The target is a DUF6303 family protein from Streptomyces.

Target sequence: MEIKHDGTPYYAALVCSGTFGEPAAWTLHIVDEDGVMSEALFQWPCCSVPVPLLDRYDALAVIGFAPVTGGVEAWSWNECSREGAGSYFIATARVRPLRADELSAATGPTLKRLGM

Starting nanobody, numbered sequentially along the chain: EVQLLESGGGLVQAGDSLRLSCAASGRTSSLLEMGWFRQAPGKEREFVAAIYLTRGYSYYADSVKGRFTISRDNAKNTVYLQMNSLKPEDTAIYYCAAAKIIEVTDEVLDSDFDYWGQGTQVTVSS

Folding the sequences together gives this model.
């Protein structure tokens, strides 16, 4: 996905993708200015609760994004219909590309170095 | 479809260095992570190192930390594994792997990666 640094609006989408009888999984996507959702970029398998806020931000930083507004209230939660499978959940928040000074930060998240 | 091609394997003496390369071709724009696994005779394949392709953050198995360095050249769709201070215990087939999705778990598993190379042999003699 081509990332524009000219004020183009982006959204993160966190989707619950579980099926009946299986553990829930969450996937993270980026939605571009035209409303087109990317393929899944991150997956939290076997997770029955929403991904913690800081873990969402760590994943976004890995792919070069930051939240526009921090905090739980920045995320809009919706329950959506799925044909023949009941409902699923999607949460969205406004995000922006990292600035150059943020890209030069000393450390970034290491999503696999620690326990969940 | 993505194809991965490893190169740089060979026979070296303990204490020597080698650099492995993995070139990705095909639909490489969907890749988020690339890495290396290895399999010694009679052992299960084990994780060695991985790098996130967008920001270049890397992580390593404990057994290779401080000796091995993974790096990338996104312009060439290639990752490298610099292996220094090689030991006989590093003898294995080294496989390149690539993923379209980053799995956020407490283990690095073969199933986390979607594409695999054919492997390149590294043999370290004492």
């Amino acid at each position: 996905m081509e990332i524009k640094h000219d004020g183009t609006p982006y959204y993160a989408a966190l989707v619950c993708s579980g099926t009946f009888g299986e553990p829930a999984a969450w996937t993270l996507h980026i939605v571009d200015e035209d409303g087109v959702m990317s393929e899944a970029l991150f997956q939290w398998p076997c997770c029955s609760v929403p991904v913690p806020l800081l873990d969402r931000y760590d994943a976004l930083a890995v792919i070069g994004f930051a939240p526009v507004t921090g905090g739980v209230e920045a995320w809009s939660w919706n329950e959506c219909s799925r044909e023949g499978a009941g409902s699923y959940f999607i949460a969205t928040a406004r995000v922006r590309p990292l600035r150059a000074d943020e890209l030069s930060a000393a450390t970034g998240p290491t999503l696999k170095r620690l326990g969940m | 479809e993505v194809q991965l091609l490893e190169s740089g394997g060979g026979l070296v003496q303990a204490g020597d260095s080698l650099r492995l390369s993995c070139a990705a071709s095909g639909r490489t724009s969907s890749l988020l992570e690339m890495g290396w696994f290895r399999q010694a005779p009679g052992k299960e394949r084990e994780f060695v190192a991985a790098i996130y392709l967008t920001r270049g953050y890397s992580y390593y198995a404990d057994s290779v930390k401080g000796r091995f360095t993974i790096s990338r050249d996104n312009a060439k769709n290639t990752v490298y594994l610099q292996m220094n201070s090689l030991k006989p215990e590093d003898t294995a087939i080294y496989y390149c792997a690539a993923a379209k999705i980053i799995e956020v778990t407490d283990e690095v598993l073969d199933s986390d990666f979607d594409y695999w190379g054919q492997g390149t042999q590294v043999t370290v003699s004492s």

Nothing here was measured: all structures and effects on binding are computed predictions.

Round 1 tried L32Y/I102Y, and the predicted call was far worse. Binder L32 in CDR1 had rested against target L41, while I102 in CDR3 had touched target F42 and formed backbone hydrogen bonds with L41 and Q43. The variant could not be placed reliably. One or both tyrosines may have been too bulky for this strand, and the starting design remained the current lead.

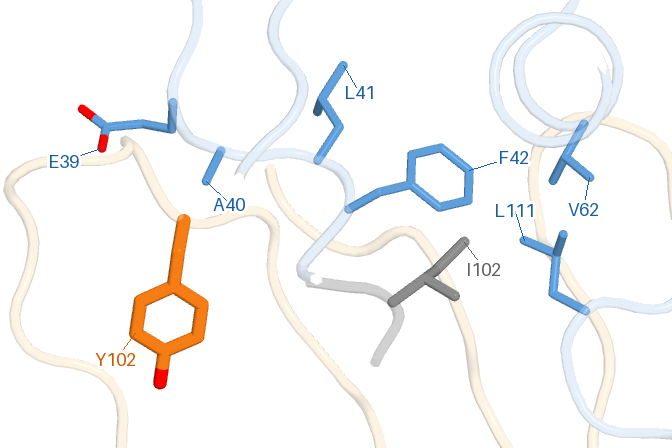
I102Y, with the variant laid onto the earlier pose near target L41 and F42, showing the old side chain in gray, the new one in orange and target residues in blue. In every panel, a dashed line is a polar contact in that particular model; the text goes by what most predictions agree on, which may be fewer bonds.

In round 2, E103K/D106S in CDR3 was predicted to give a better binder than the current lead. Lysine kept the glutamate's contact with target Q43, though the backbone hydrogen bond to target K112 was absent from this model. Position 106 only grazed the target's tail before and after. Removing two negative charges near target K112 and R113 is no obvious advantage, so the contacts left the gain unexplained. Both swaps were carried forward.

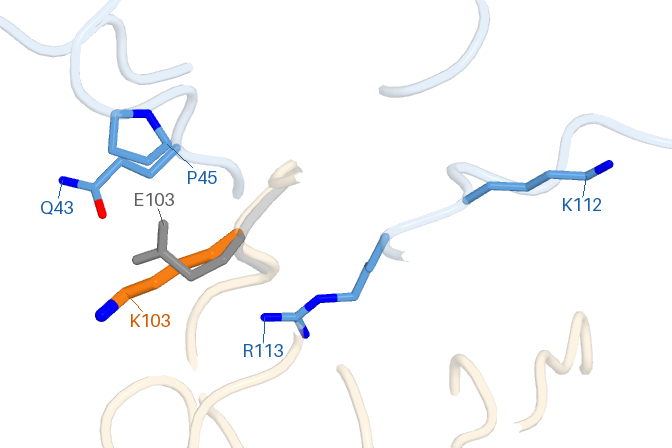
E103K beside target Q43, P45, K112 and R113.

For T54I/Y57I in CDR2, round 3's predicted affinity class was improved. Binder position 54 stayed against target I63 but gave up a hydrogen bond to the V62 backbone. Position 57 kept target V62 and G108 while releasing T107 and P109. Isoleucine plausibly suited the greasy V62 and I63 patch, although neither swap could be credited alone. Both joined the current lead.

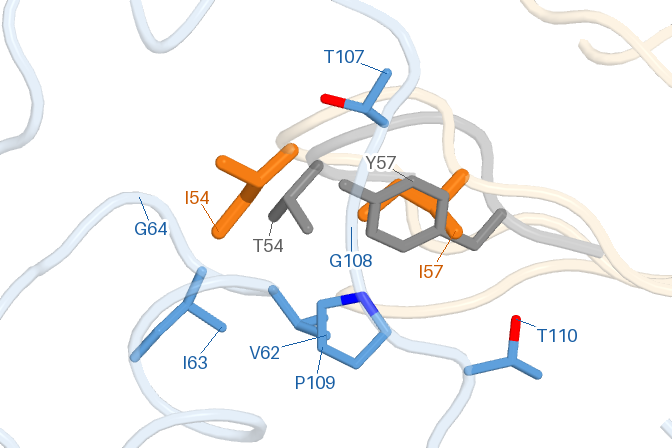
T54I and Y57I near target V62, I63 and G108.

A quick pass on K103Q/V104G in round 4 predicted little change in binding. Glutamine only brushed target Q43 and lacked the backbone bond to K112 that binder K103 made in the current lead. Glycine lost the valine's contacts with target W44 and L111, but kept the backbone pairing with Q43 and added a hydrogen bond to W44. The backbone may therefore matter more here than the side chain. Neither swap was kept.

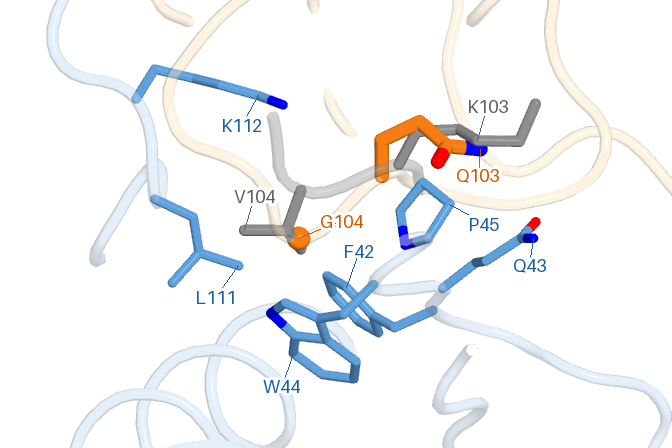
K103Q and V104G near target Q43, W44, L111 and K112.

In round 5, R55L/I102S was predicted to weaken binding. Binder R55 in CDR2 had hydrogen-bonded to the backbone of target A61 and E102 while lying against V62, L98 and L103. Leucine, whose side chain cannot donate such bonds, touched only target G64 and L103. Serine at binder position 102 preserved the strand contacts, making the lost arginine the more visible suspect. The pair was dropped.

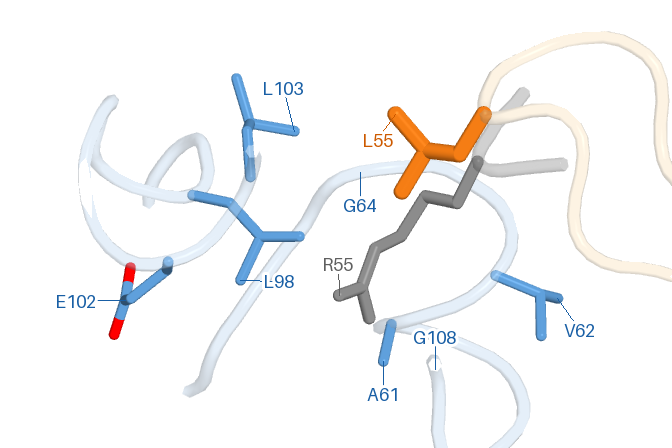
R55L among target A61, V62, G64, E102 and L103.

With Y52D/T105S in round 6, the modelled association deteriorated sharply. Aspartate in CDR2 still reached target V62 but lost the tyrosine's hydrogen bond to the L111 backbone, and serine in CDR3 let go of target P45. Binder R55 also lost part of its hold. A short, charged side chain probably fitted poorly beside hydrophobic V62, and the current lead stood.

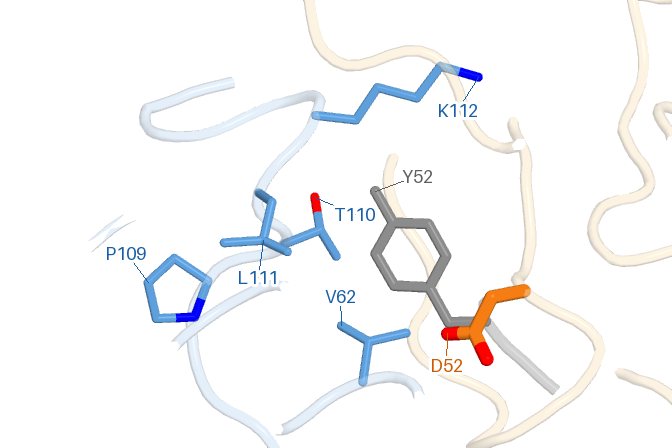
Y52D near target V62 and L111.

Round 7 combined Y52D/G56R, for a predicted call of far worse. Binder G56 had made no consistent target contact, and the variant yielded no trustworthy pose. Two large setbacks sharing Y52D pointed toward the loss of tyrosine, although arginine could also have strained the loop by replacing a flexible glycine. Both swaps were discarded.

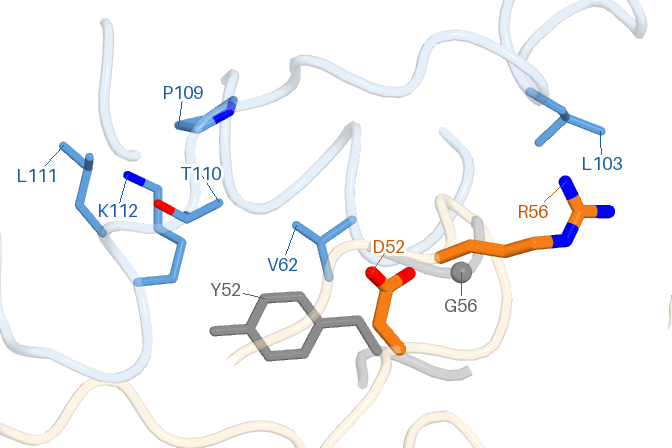
Y52D and G56R with target V62, L103 and P109 through K112.

Round 8's L32I/Y59N was predicted to make a poorer binder than the current lead. Isoleucine retained the contact with target L41, but asparagine in CDR2 lost the tyrosine's contacts with target T110 and K112. Binder I57 and K103 also slipped off target G108 and Q43, respectively. The smaller side chain may have left that loop less well covered, and the pair was set aside.

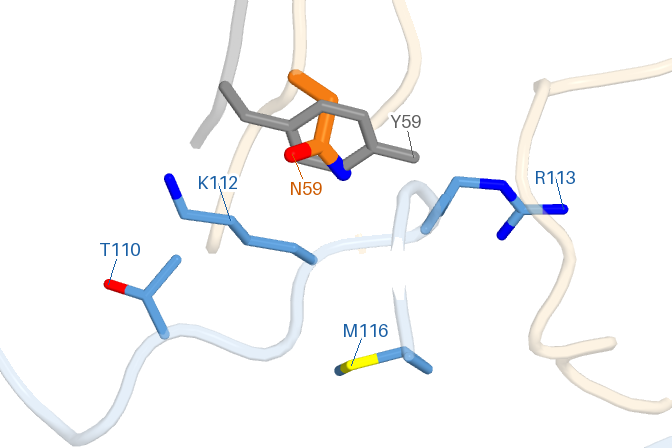
Y59N near target T110, K112, R113 and M116.

The predicted affinity class for Y59Q/I101L in round 9 was essentially unaltered. Glutamine also gave up target T110 and K112, while leucine in CDR3 extended the isoleucine's contacts with target A40 and F42 to L41 and Q43. That broader fit may have offset the loss, or binder Y59 may have contributed little. The current lead was retained.

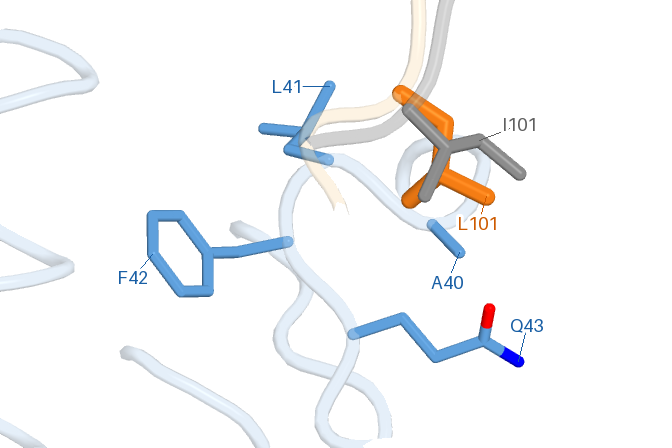
I101L along target A40, L41, F42 and Q43.

In round 10, a quick pass predicted that R55Y/S106N would hurt binding. Tyrosine lay against target A61, V62, L98 and L111 but made neither of the arginine's backbone hydrogen bonds. Asparagine merely skimmed target M116, where serine had no stable contact. Hydrophobic contact apparently could not replace the arginine's polar anchoring, and neither swap advanced.

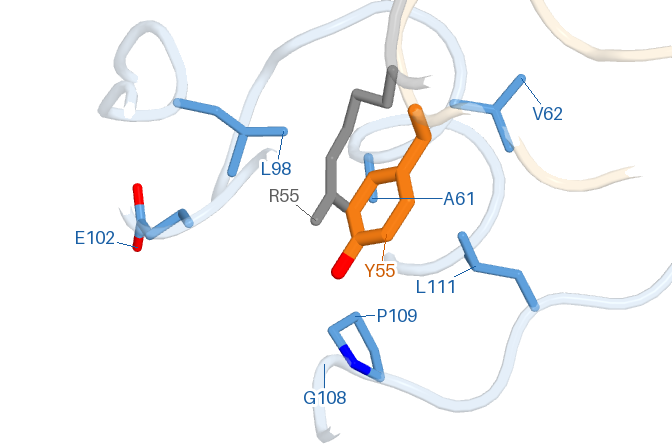
R55Y among target A61, V62, L98 and L111.

Round 11 brought R55K/I102V, which was predicted to weaken binding. Lysine touched target A61 and bonded to the A105 backbone, abandoning the arginine's other contacts. Valine preserved the strand contacts of binder I102. Positive charge alone may be insufficient at position 55, since arginine's broad tip can bridge separate carbonyls, but the valine could have shared the blame. The current lead stayed.

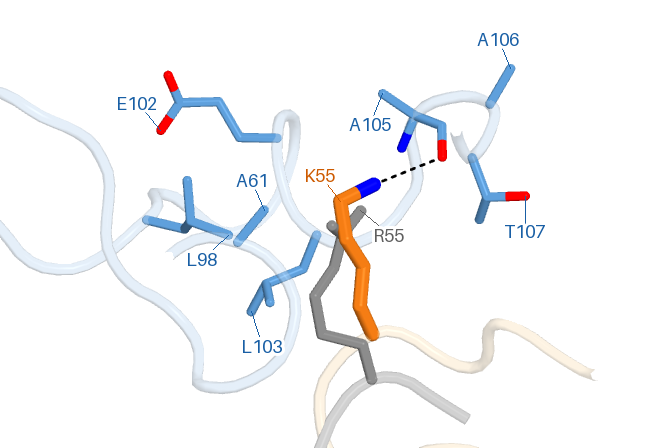
R55K near target A61, E102, L103 and A105.

With I54D/Y59F in round 12, the computed association became much poorer. Aspartate made only glancing contact with target V62 and I63, where isoleucine had nestled against I63. Phenylalanine shifted from target T110 and K112 to R113 and L114, and binder R55 lost target L98 and E102. A charge beside the hydrophobic patch was a plausible cause, and the variant was dropped.

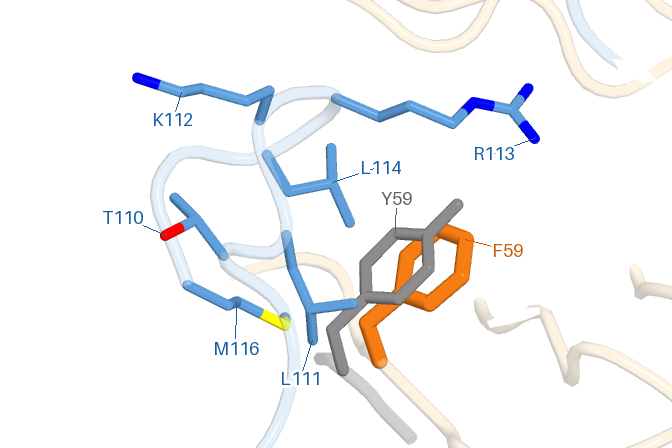
Y59F near target T110, K112, R113 and L114.

For round 13's I54M/I102V, the predicted call was worse. Methionine still met target I63 and valine kept the strand contacts, with only binder I57 losing its touch on target V62. The contacts explained little, though I102V had now appeared in two weaker variants, hinting that isoleucine filled its site better. Neither swap was adopted.

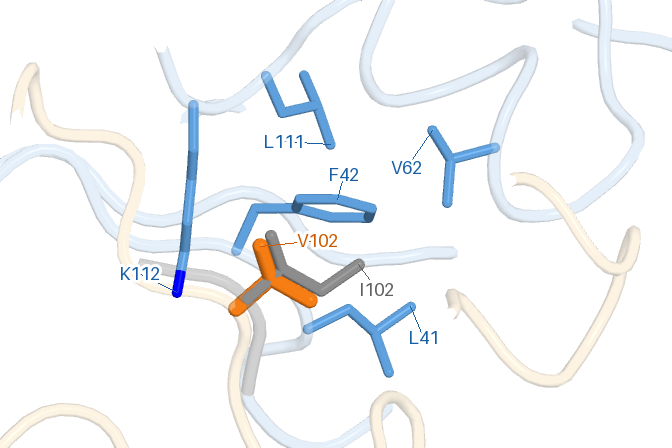
I102V near target L41, F42, V62 and L111.

In round 14, I101W/V104I was predicted to yield a much poorer binder than the current lead. Tryptophan moved from target A40 and F42 to L41 and Q43. Isoleucine kept target W44 and the Q43 backbone pairing but traded L111 for F42. Binder R55 lost its bond to target A61 and its contacts with V62 and L103, suggesting that extra bulk in CDR3 had shifted the whole binder. The pair was rejected.

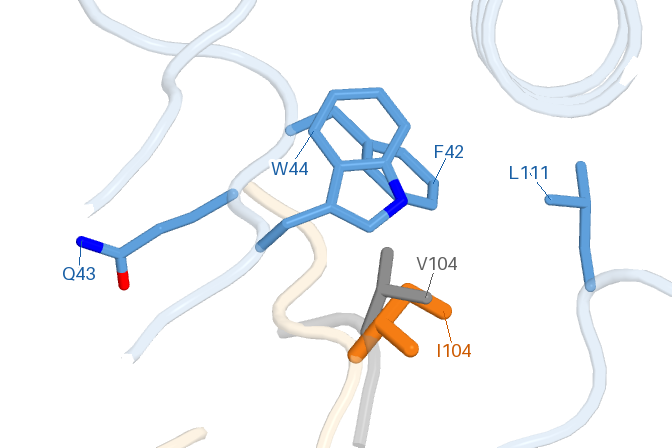
V104I beside target F42, Q43, W44 and L111.

Round 15's Y52R/I54T fell into a heavily compromised class of predicted affinity. Arginine touched target V62 but, like aspartate earlier, lacked the bond to the L111 backbone. Threonine stayed against target I63, reversing a swap from round 3. With either charge at binder position 52 accompanying a large drop, the tyrosine's ring and hydroxyl looked important. The current lead held.

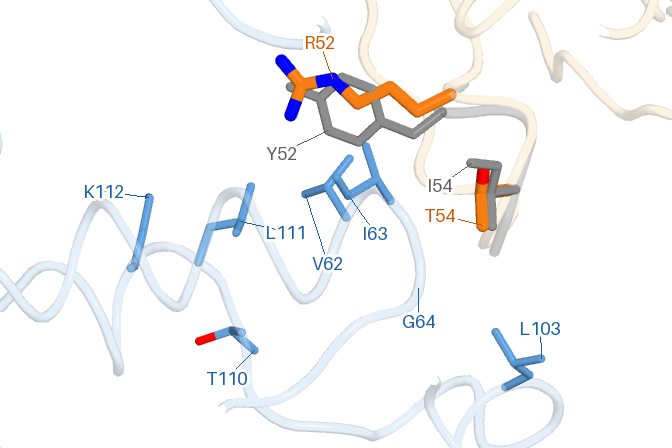
Y52R and I54T near target V62, I63 and L111.

A quick pass on I102P/T105I in round 16 predicted severe harm to binding. Proline kept the backbone bond with target Q43 but lost the one with L41, along with the F42 contact. Isoleucine met target P45 as threonine had. Proline has no backbone NH to donate, so broken strand pairing was the likeliest explanation, and neither swap was kept.

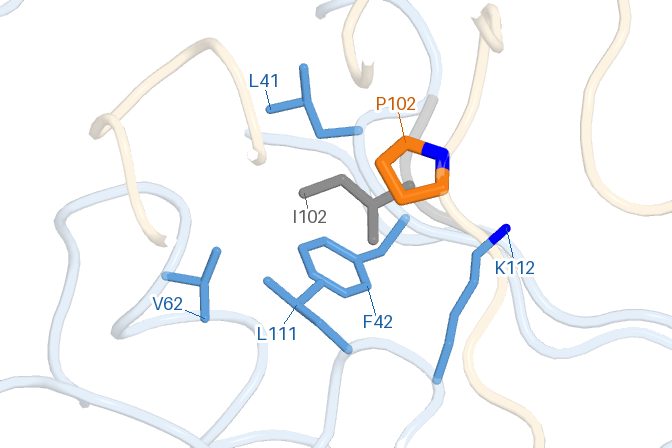
I102P near target L41 and F42.

The best design overall came from round 3 and carried T54I/Y57I/E103K/D106S. It was predicted to bind far better than the start, with moderate confidence in its modelled interface.

Final sequence: EVQLLESGGGLVQAGDSLRLSCAASGRTSSLLEMGWFRQAPGKEREFVAAIYLIRGISYYADSVKGRFTISRDNAKNTVYLQMNSLKPEDTAIYYCAAAKIIKVTSEVLDSDFDYWGQGTQVTVSS

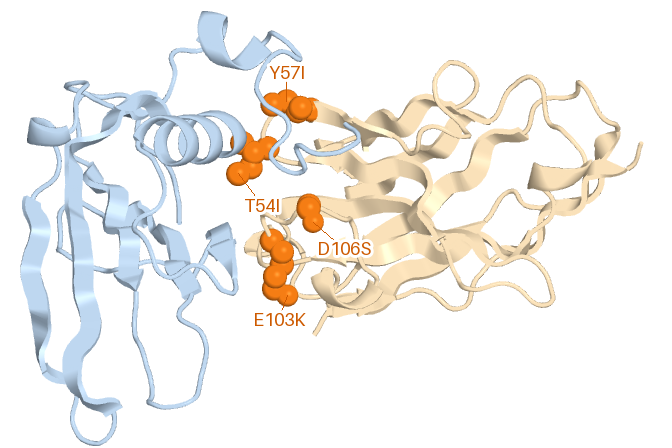
The final complex, with the target in pale blue, the binder in pale orange and side chains that differ from the start as orange spheres.

Because swaps came in pairs, preferences at single positions remain inferences. Along the target's L41 to P45 strand, the predictions favor a CDR3 that pairs its backbone through positions 102 and 104. They favor isoleucine at 102 and moderate hydrophobic side chains at 101 and 104, although glycine at 104 was tolerated in one pair. Binder L32 and T105 flank this pairing, and the K103/S106 combination is preferred to the original acids, while binder D112 forms a salt bridge with target K112.

Around target V62 and I63, the predictions favor a CDR2 with isoleucines at 54 and 57, tyrosine at 52 to reach the target's L111 backbone, and arginine at 55 to bridge the backbone of target A61 and E102. Binder Y59 appears more negotiable. The changes to avoid, by these predictions, are charge at binder position 52, aspartate at 54, loss of R55, proline at 102 and bulky aromatics against the target's strand.